Edits to a helical minibinder against a Streptococcus pneumoniae FIVAR domain-containing protein

The starting design is an 81-residue minibinder that lays two helices against a mostly helical site on its target, a FIVAR domain-containing protein from Streptococcus pneumoniae. All structures and binding effects described here are model predictions, not experimental findings.

Starting design: SKKRILKNIKKLTNDFNKKDRKGQRIAMRGIRAAKKANKKGISKKKKRMLLRELRMLLRALRIIVAAVEQIRKELHNQHHQ

Target: TDAKQSEVNSETASLKTAISRLNTDKVELENQLKIAQGKTETDFSMGSWTVLSTAQNKAQEVKDNGTATQDQINEAEQNLKTALAGLTVDKSQLESKLTDTASK

Modelled complex:
């Protein structure tokens, strides 16, 4: 009886690990969300910030969805990356170093 | 060519979605079986049957996880070509 409970516990732990691996694609989405969270709204133009804010809200929704498909995850990730790359500095200053670096 | 890459991405994405949906269904069944196996007063026979079910579901889930992980890898390669 105790051996059977130990086996149930072991198989349950293995199941949880497998489920976690099934949902691993959200790691990069989380990384992009962290980058977005580090941006300060007043540094950027209203238009580019609105695009970022929209993409960020959608990405958070997808991250919190336990049944999100890979298509949904990939789309949210790509949209967030595009919005981050599209940020433009408000005329009050500081152009993005990403713009300078991306010009290669 | 860019057209070939986009075609591959679409094909891989469709396959991923199918496998992910199946994997999510198997995961749910496994969670339910584990909850039943932990119920107070469960008979030895029922617990043994649920343990067999858990093992079967775990094997099936691991196959799907491996396939999904491979598709993620291939999608990553397509996006960075």
């Amino acid at each position: 009886t105790d051996a059977k409970q130990s086996e149930v516990n072991s198989e349950t732990a293995s199941l949880k690990t497998a489920i976690s691996r099934l949902n691993t694609d959200k790691v990069e989405l989380e990384n992009q969300l962290k980058i977005a969270q580090g941006k300060t709204e007043t540094d950027f133009s209203m238009g580019s910030w609105t695009v970022l804010s929209t993409a960020q809200n959608k990405a958070q929704e997808v991250k919190d969805n336990g049944t999100a498909t890979q298509d949904q995850i990939n789309e949210a990730e790509q949209n967030l990356k595009t919005a981050l790359a599209g940020l433009t500095v408000d005329k009050s200053q500081l152009e993005s170093k990403l713009t300078d670096t991306a010009s290669k | 060519s860019k057209k070939r890459i986009l075609k591959n991405i679409k094909k891989l994405t469709n396959d991923f979605n199918k496998k992910d949906r199946k994997g999510q269904r198997i995961a749910m069944r496994g969670i339910r079986a584990a909850k039943k196996a932990n119920k107070k007063g469960i008979s030895k026979k029922k617990k043994r049957m649920l343990l067999r079910e858990l093992r079967m579901l775990l094997r099936a889930l691991r196959i799907i996880v491996a396939a999904v992980e491979q598709i993620r890898k291939e999608l990553h390669n397509q996006h960075h070509q």

The binder's first helix rests Ala27 and Ile31 on target Ile19, and Ala37 on target Val8. Its second helix runs along the target from Gln5 to Asp25, with Leu51, Leu58, Leu61, Val65 and Val68 supplying nonpolar contact. Binder Arg55 forms salt bridges with target Glu7 and Glu11, and binder Arg72 with target Asp25. Each trial edits the best design so far, called the parent, and is compared with it.

In trial 1, G23A+A34D seems to diminish predicted affinity sharply. In the parent, binder Gly23 grazes target Leu22 and binder Ala34 grazes target Thr12, whereas the variant has no reliable bound arrangement. Added bulk or a partly buried charge could be responsible, but the edits are not separated.

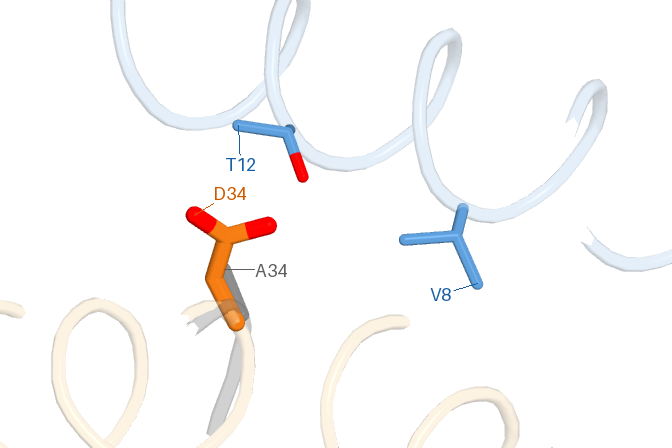
A34D beside target Val8 and Thr12, with the old side chain gray, the new one orange and target residues blue. Each close-up shows one of several predicted models, with close polar atoms joined by dashes; the text goes by what most predictions agree on, which may be fewer bonds.

Trial 2 concerns A37L+R62Q, which is predicted to help binding. Binder Leu37 keeps the contact that alanine makes with target Val8, and its larger side chain plausibly covers the valine better. At binder position 62, a faint contact with target Ser14 gives way to one with Ala18. Binder Leu54 also settles against target Glu11. Neither edit can be credited alone, and both are carried forward.

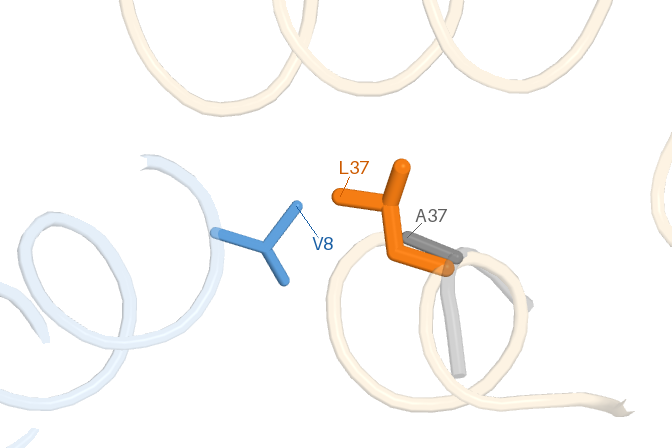
A37L beside target Val8.

In trial 3, the predicted affinity for V68I is severely compromised. Valine and isoleucine at this binder position both only brush target Leu22, so the contacts do not explain why one extra carbon costs so much. The parent stands.

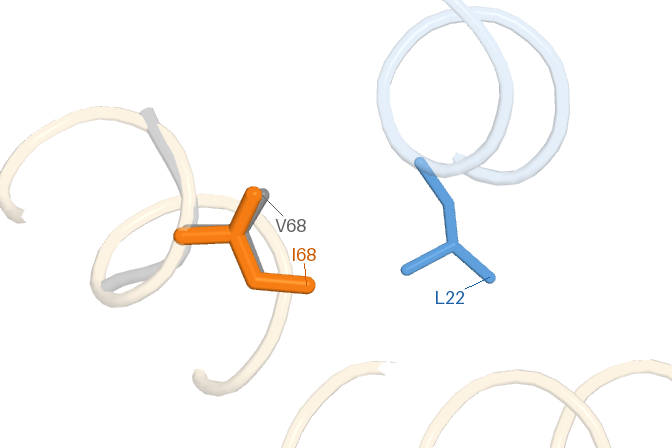
V68I beside target Leu22.

Carrying A27I, the binder in trial 4 is expected to bind about as well as the parent. Like alanine, Ile27 lies against target Ile19, and binder Glu69 gains packing on target Arg21. The site appears to have room for a larger nonpolar group without rewarding it, and Ala27 stays.

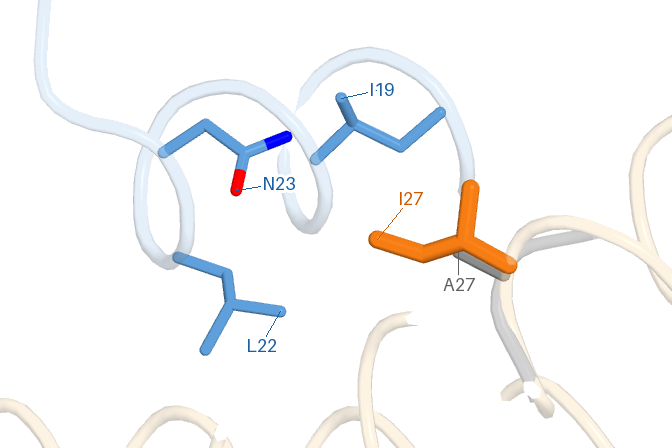
A27I beside target Ile19, Leu22 and Asn23.

Trial 5 assesses G23M+K47Y, and the variant is modelled to bind far less strongly than the parent. The edits replace binder Gly23, close to target Leu22, and binder Lys47, which hydrogen-bonds to target Gln5. No dependable complex emerges. Both variants that enlarge Gly23 fare badly, suggesting limited room there, though each includes another edit.

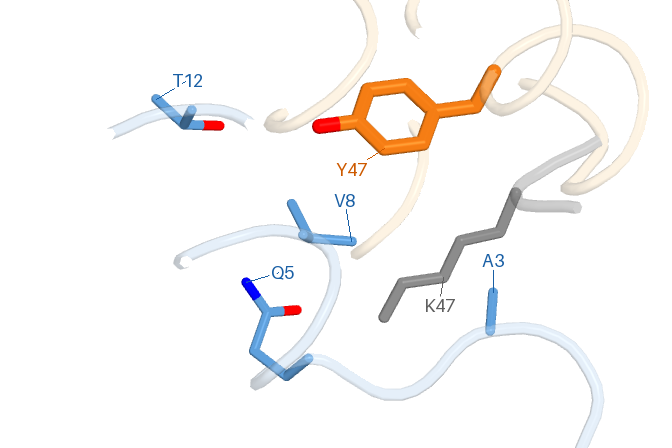
K47Y beside target Ala3, Gln5, Val8 and Thr12.

In trial 6, R72K seems to diminish predicted affinity. The parent's Arg72 hydrogen-bonds to the backbone of target Arg21 and Leu22 and lies against Thr24, Thr67 and Thr69. Lysine trades these for a salt bridge with target Asp25, while binder Thr13 and Phe16 pick up target Thr67 and Gly66, respectively. Charge alone is apparently insufficient: arginine's broad guanidinium group can donate to several backbone carbonyls at a helix end, an arrangement that lysine's amine reproduces poorly.

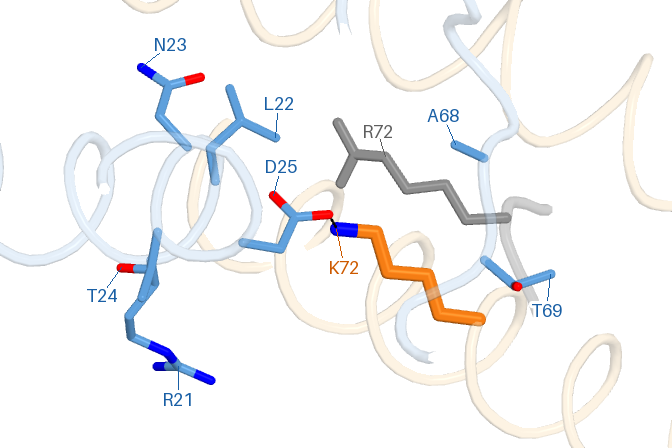
R72K beside target residues Arg21 to Asp25, Ala68 and Thr69.

Trial 7 turns to R72G, which is predicted to hurt binding greatly. Glycine has no side chain to reach the backbone of target Arg21 and Leu22, and it may also loosen the binder's helix. The variant cannot be placed on the target with confidence, consistent with Arg72 acting as an anchor.

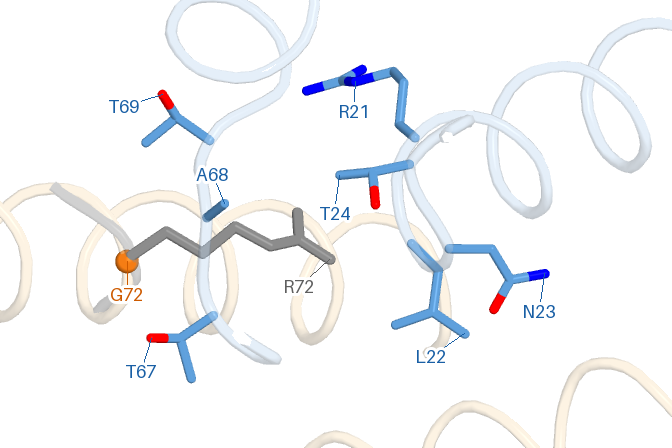
R72G beside target residues Arg21 to Thr24 and Thr67 to Thr69.

In trial 8, the computed affinity for G30M+R72K is heavily compromised. The parent's Gly30 just reaches target Leu15 and its Arg72 holds the target backbone, but the variant finds no convincing position. Since R72K alone does less harm, methionine probably adds to the loss, perhaps by crowding target Leu15.

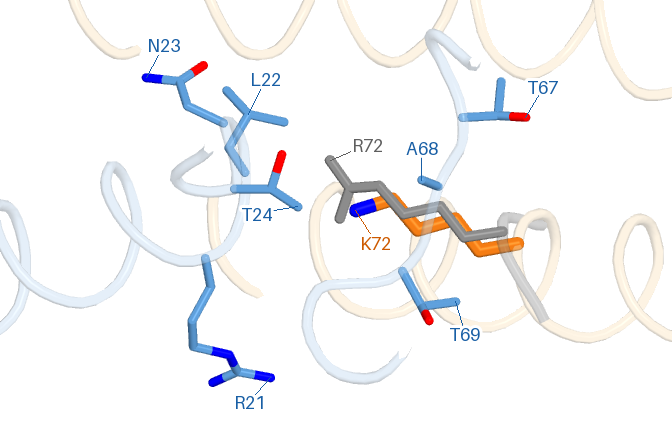
R72K beside target residues Arg21 to Thr24 and Thr67 to Thr69.

Carrying D20K, the binder in trial 9 is predicted to bind better than the parent. Aspartate only skims target Leu22, whereas lysine rests against it, presumably through its longer hydrocarbon stem. Binder Arg72 gains a hydrogen bond to the backbone of target Thr24 and packing on Asp25, and binder Glu69 now leans on target Arg21. Binder Gln24 loses its hydrogen bond to target Asn23. D20K joins the parent.

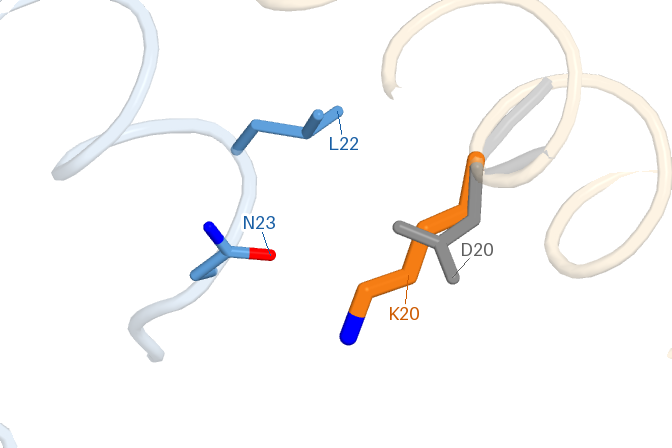
D20K beside target Leu22 and Asn23.

Trial 10 assesses K20R, and the variant is expected to bind much less strongly than the parent. Arginine keeps the contact with target Leu22 and adds a hydrogen bond to target Asn23, so the contacts do not account for the loss. Length and positive charge evidently are not enough at this position, and Lys20 is retained.

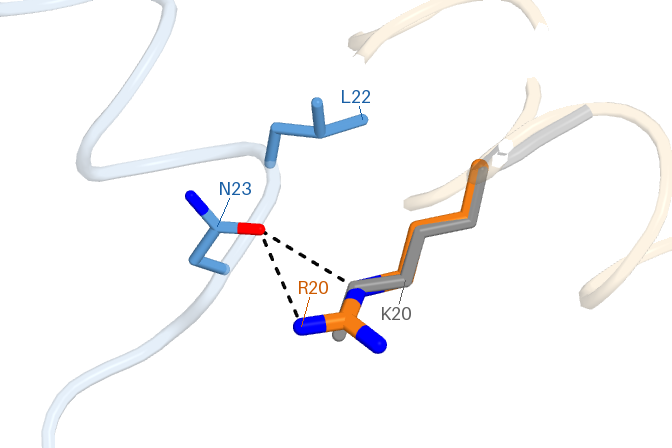
K20R beside target Leu22 and Asn23.

In trial 11, R48W seems to leave predicted affinity about intact. Binder Arg48 has no lasting contact with the target, while tryptophan reaches target Thr1. A chain terminus is often mobile, which may explain why covering it brings little. The edit is not kept.

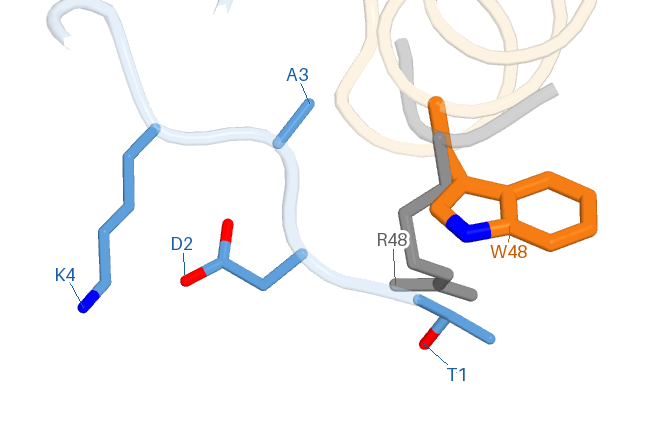
R48W beside target Thr1, Asp2, Ala3 and Lys4.

Trial 12 concerns L54H+H76D, which is modelled to hurt binding substantially. Binder His54 extends leucine's contact with target Glu11 to Thr12 and Leu15, and binder Ala34 meets target Thr12. Binder Asp76, however, loses histidine's hydrogen bond to target Asp25 and its packing on Val27. Binder Arg72 also releases the backbone of target Arg21 and Leu22, and binder Glu69 no longer packs against Arg21. Repulsion between the aspartates is a plausible cause, although a polar histidine against target Leu15 could contribute.

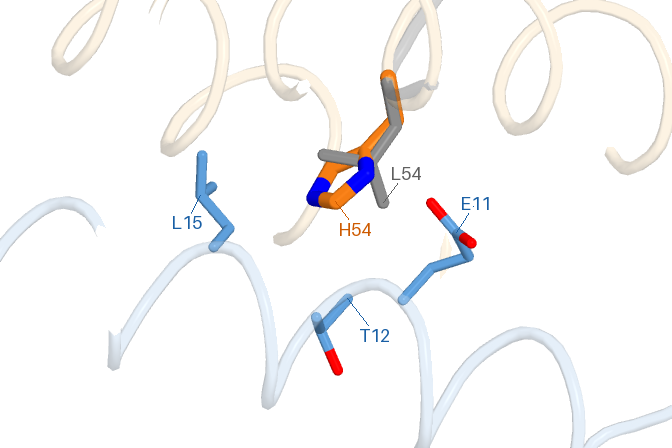
L54H beside target Glu11, Thr12 and Leu15.

In trial 13, the predicted affinity for L54M is essentially unaltered. Methionine reaches target Thr12 and Leu15 as well as Glu11, but binder Leu58 loses Leu15 and binder Asn38 loses its hydrogen bond to target Gln5. The gains and losses may cancel, and Leu54 stays.

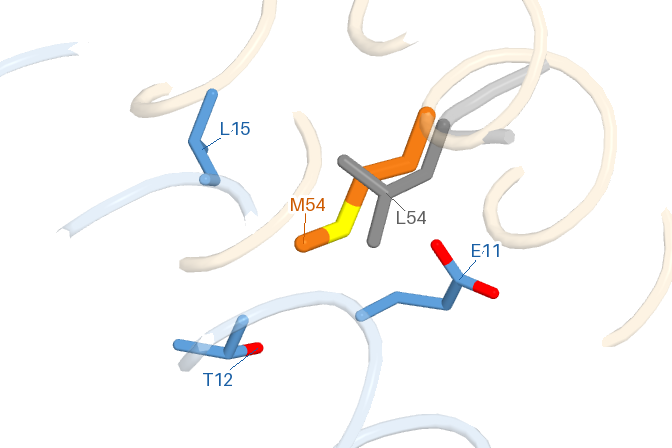
L54M beside target Glu11, Thr12 and Leu15.

Carrying R55H+L61Y, the binder in trial 14 is predicted to bind far worse than the parent. The parent's Arg55 pairs with target Glu7 and Glu11 and its Leu61 covers target Ala18, while the variant yields no trustworthy complex. Histidine is short and mostly uncharged, and tyrosine may be too bulky for its site, so either edit could be responsible.

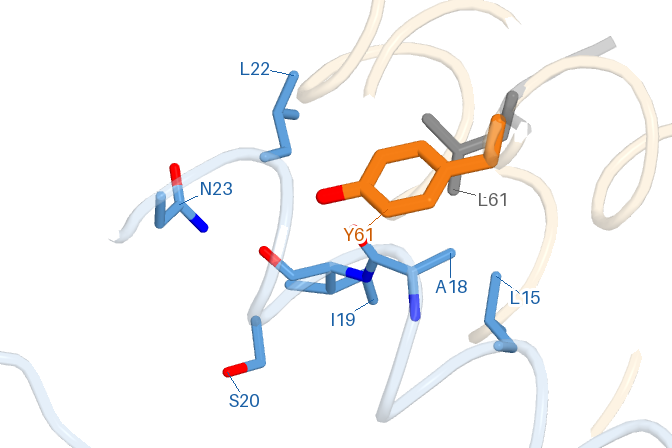
L61Y beside target Leu15, Ala18, Ile19 and Leu22.

Trial 15 assesses K73R, and the variant is computed to bind about as strongly as the parent. Binder Lys73 lies against target Val27, whereas arginine makes only glancing contact. This peripheral packing appears to matter little, and the parent is unchanged.

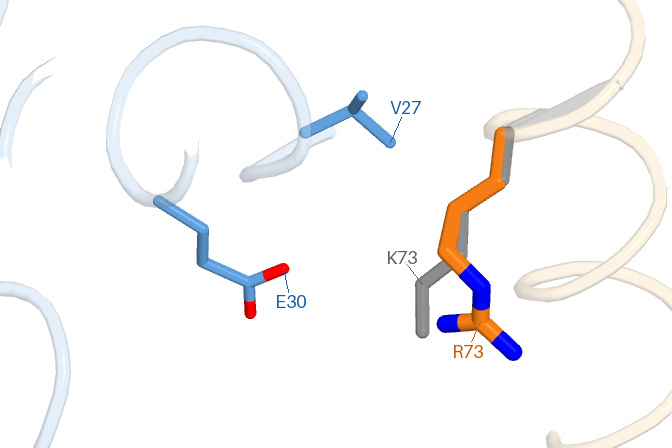
K73R beside target Val27 and Glu30.

In trial 16, I31V+L37F seems to leave predicted affinity largely intact. Binder Val31 gives up isoleucine's packing on target Ile19 for light contact with Leu15 and Ile19. Binder Phe37 spreads beyond target Val8 to Ala3 and Gln5. Binder Lys47 loses its hydrogen bond to target Gln5, and binder Leu58 gains the contact with target Glu11 that Leu51 loses. The edits may offset each other or both be neutral, and neither is kept.

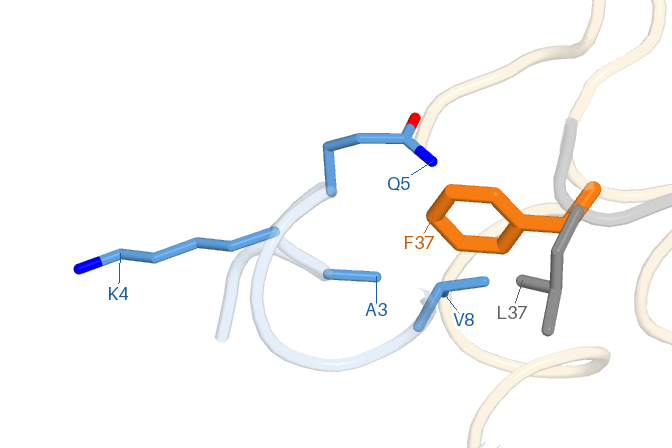
L37F beside target Ala3, Lys4, Gln5 and Val8.

The best design overall is that of trial 9, carrying D20K+A37L+R62Q. It is predicted to bind far better than the starting design, and its interface is modelled with confidence.

Final design: SKKRILKNIKKLTNDFNKKKRKGQRIAMRGIRAAKKLNKKGISKKKKRMLLRELRMLLRALQIIVAAVEQIRKELHNQHHQ

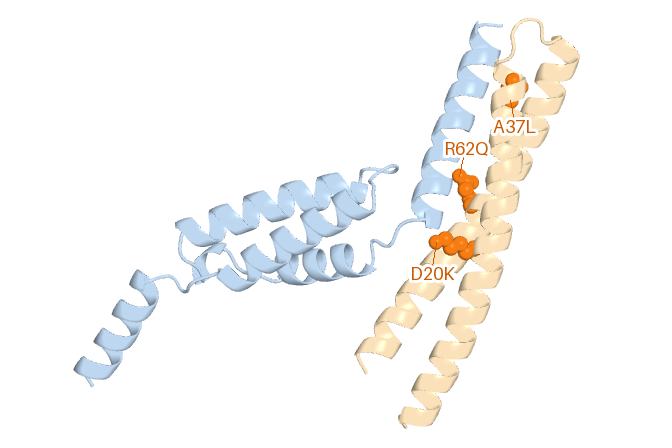
The final complex, with the target pale blue, the binder pale orange and side chains that differ from the start as orange spheres.

The predictions favor an aliphatic strip on the binder, held by polar contacts at both ends. Binder Leu37 and Leu51 cover target Val8, Ala27 and Ile31 cover Ile19, Leu58 covers Leu15, Leu61 covers Ala18, and Val65 and Val68 cover Leu22. At one end, binder Arg55 pairs with target Glu7 and Glu11, while binder Asn38 and Lys47 hydrogen-bond to target Gln5. At the other, binder Glu69 pairs with target Arg21 and binder His76 hydrogen-bonds to target Asp25.

The clearest predicted preferences are for arginine at binder position 72, to hold the backbone of target Arg21, Leu22 and Thr24, for lysine over aspartate or arginine at 20, and for valine over isoleucine at 68. On the weaker evidence of paired edits, the predictions disfavor enlarging binder Gly23, Gly30 or Leu61, placing an acid at 34 or 76, and replacing Lys47 or Arg55. Larger side chains at binder positions 27, 48 and 73, or methionine at 54, are tolerated but bring no expected gain.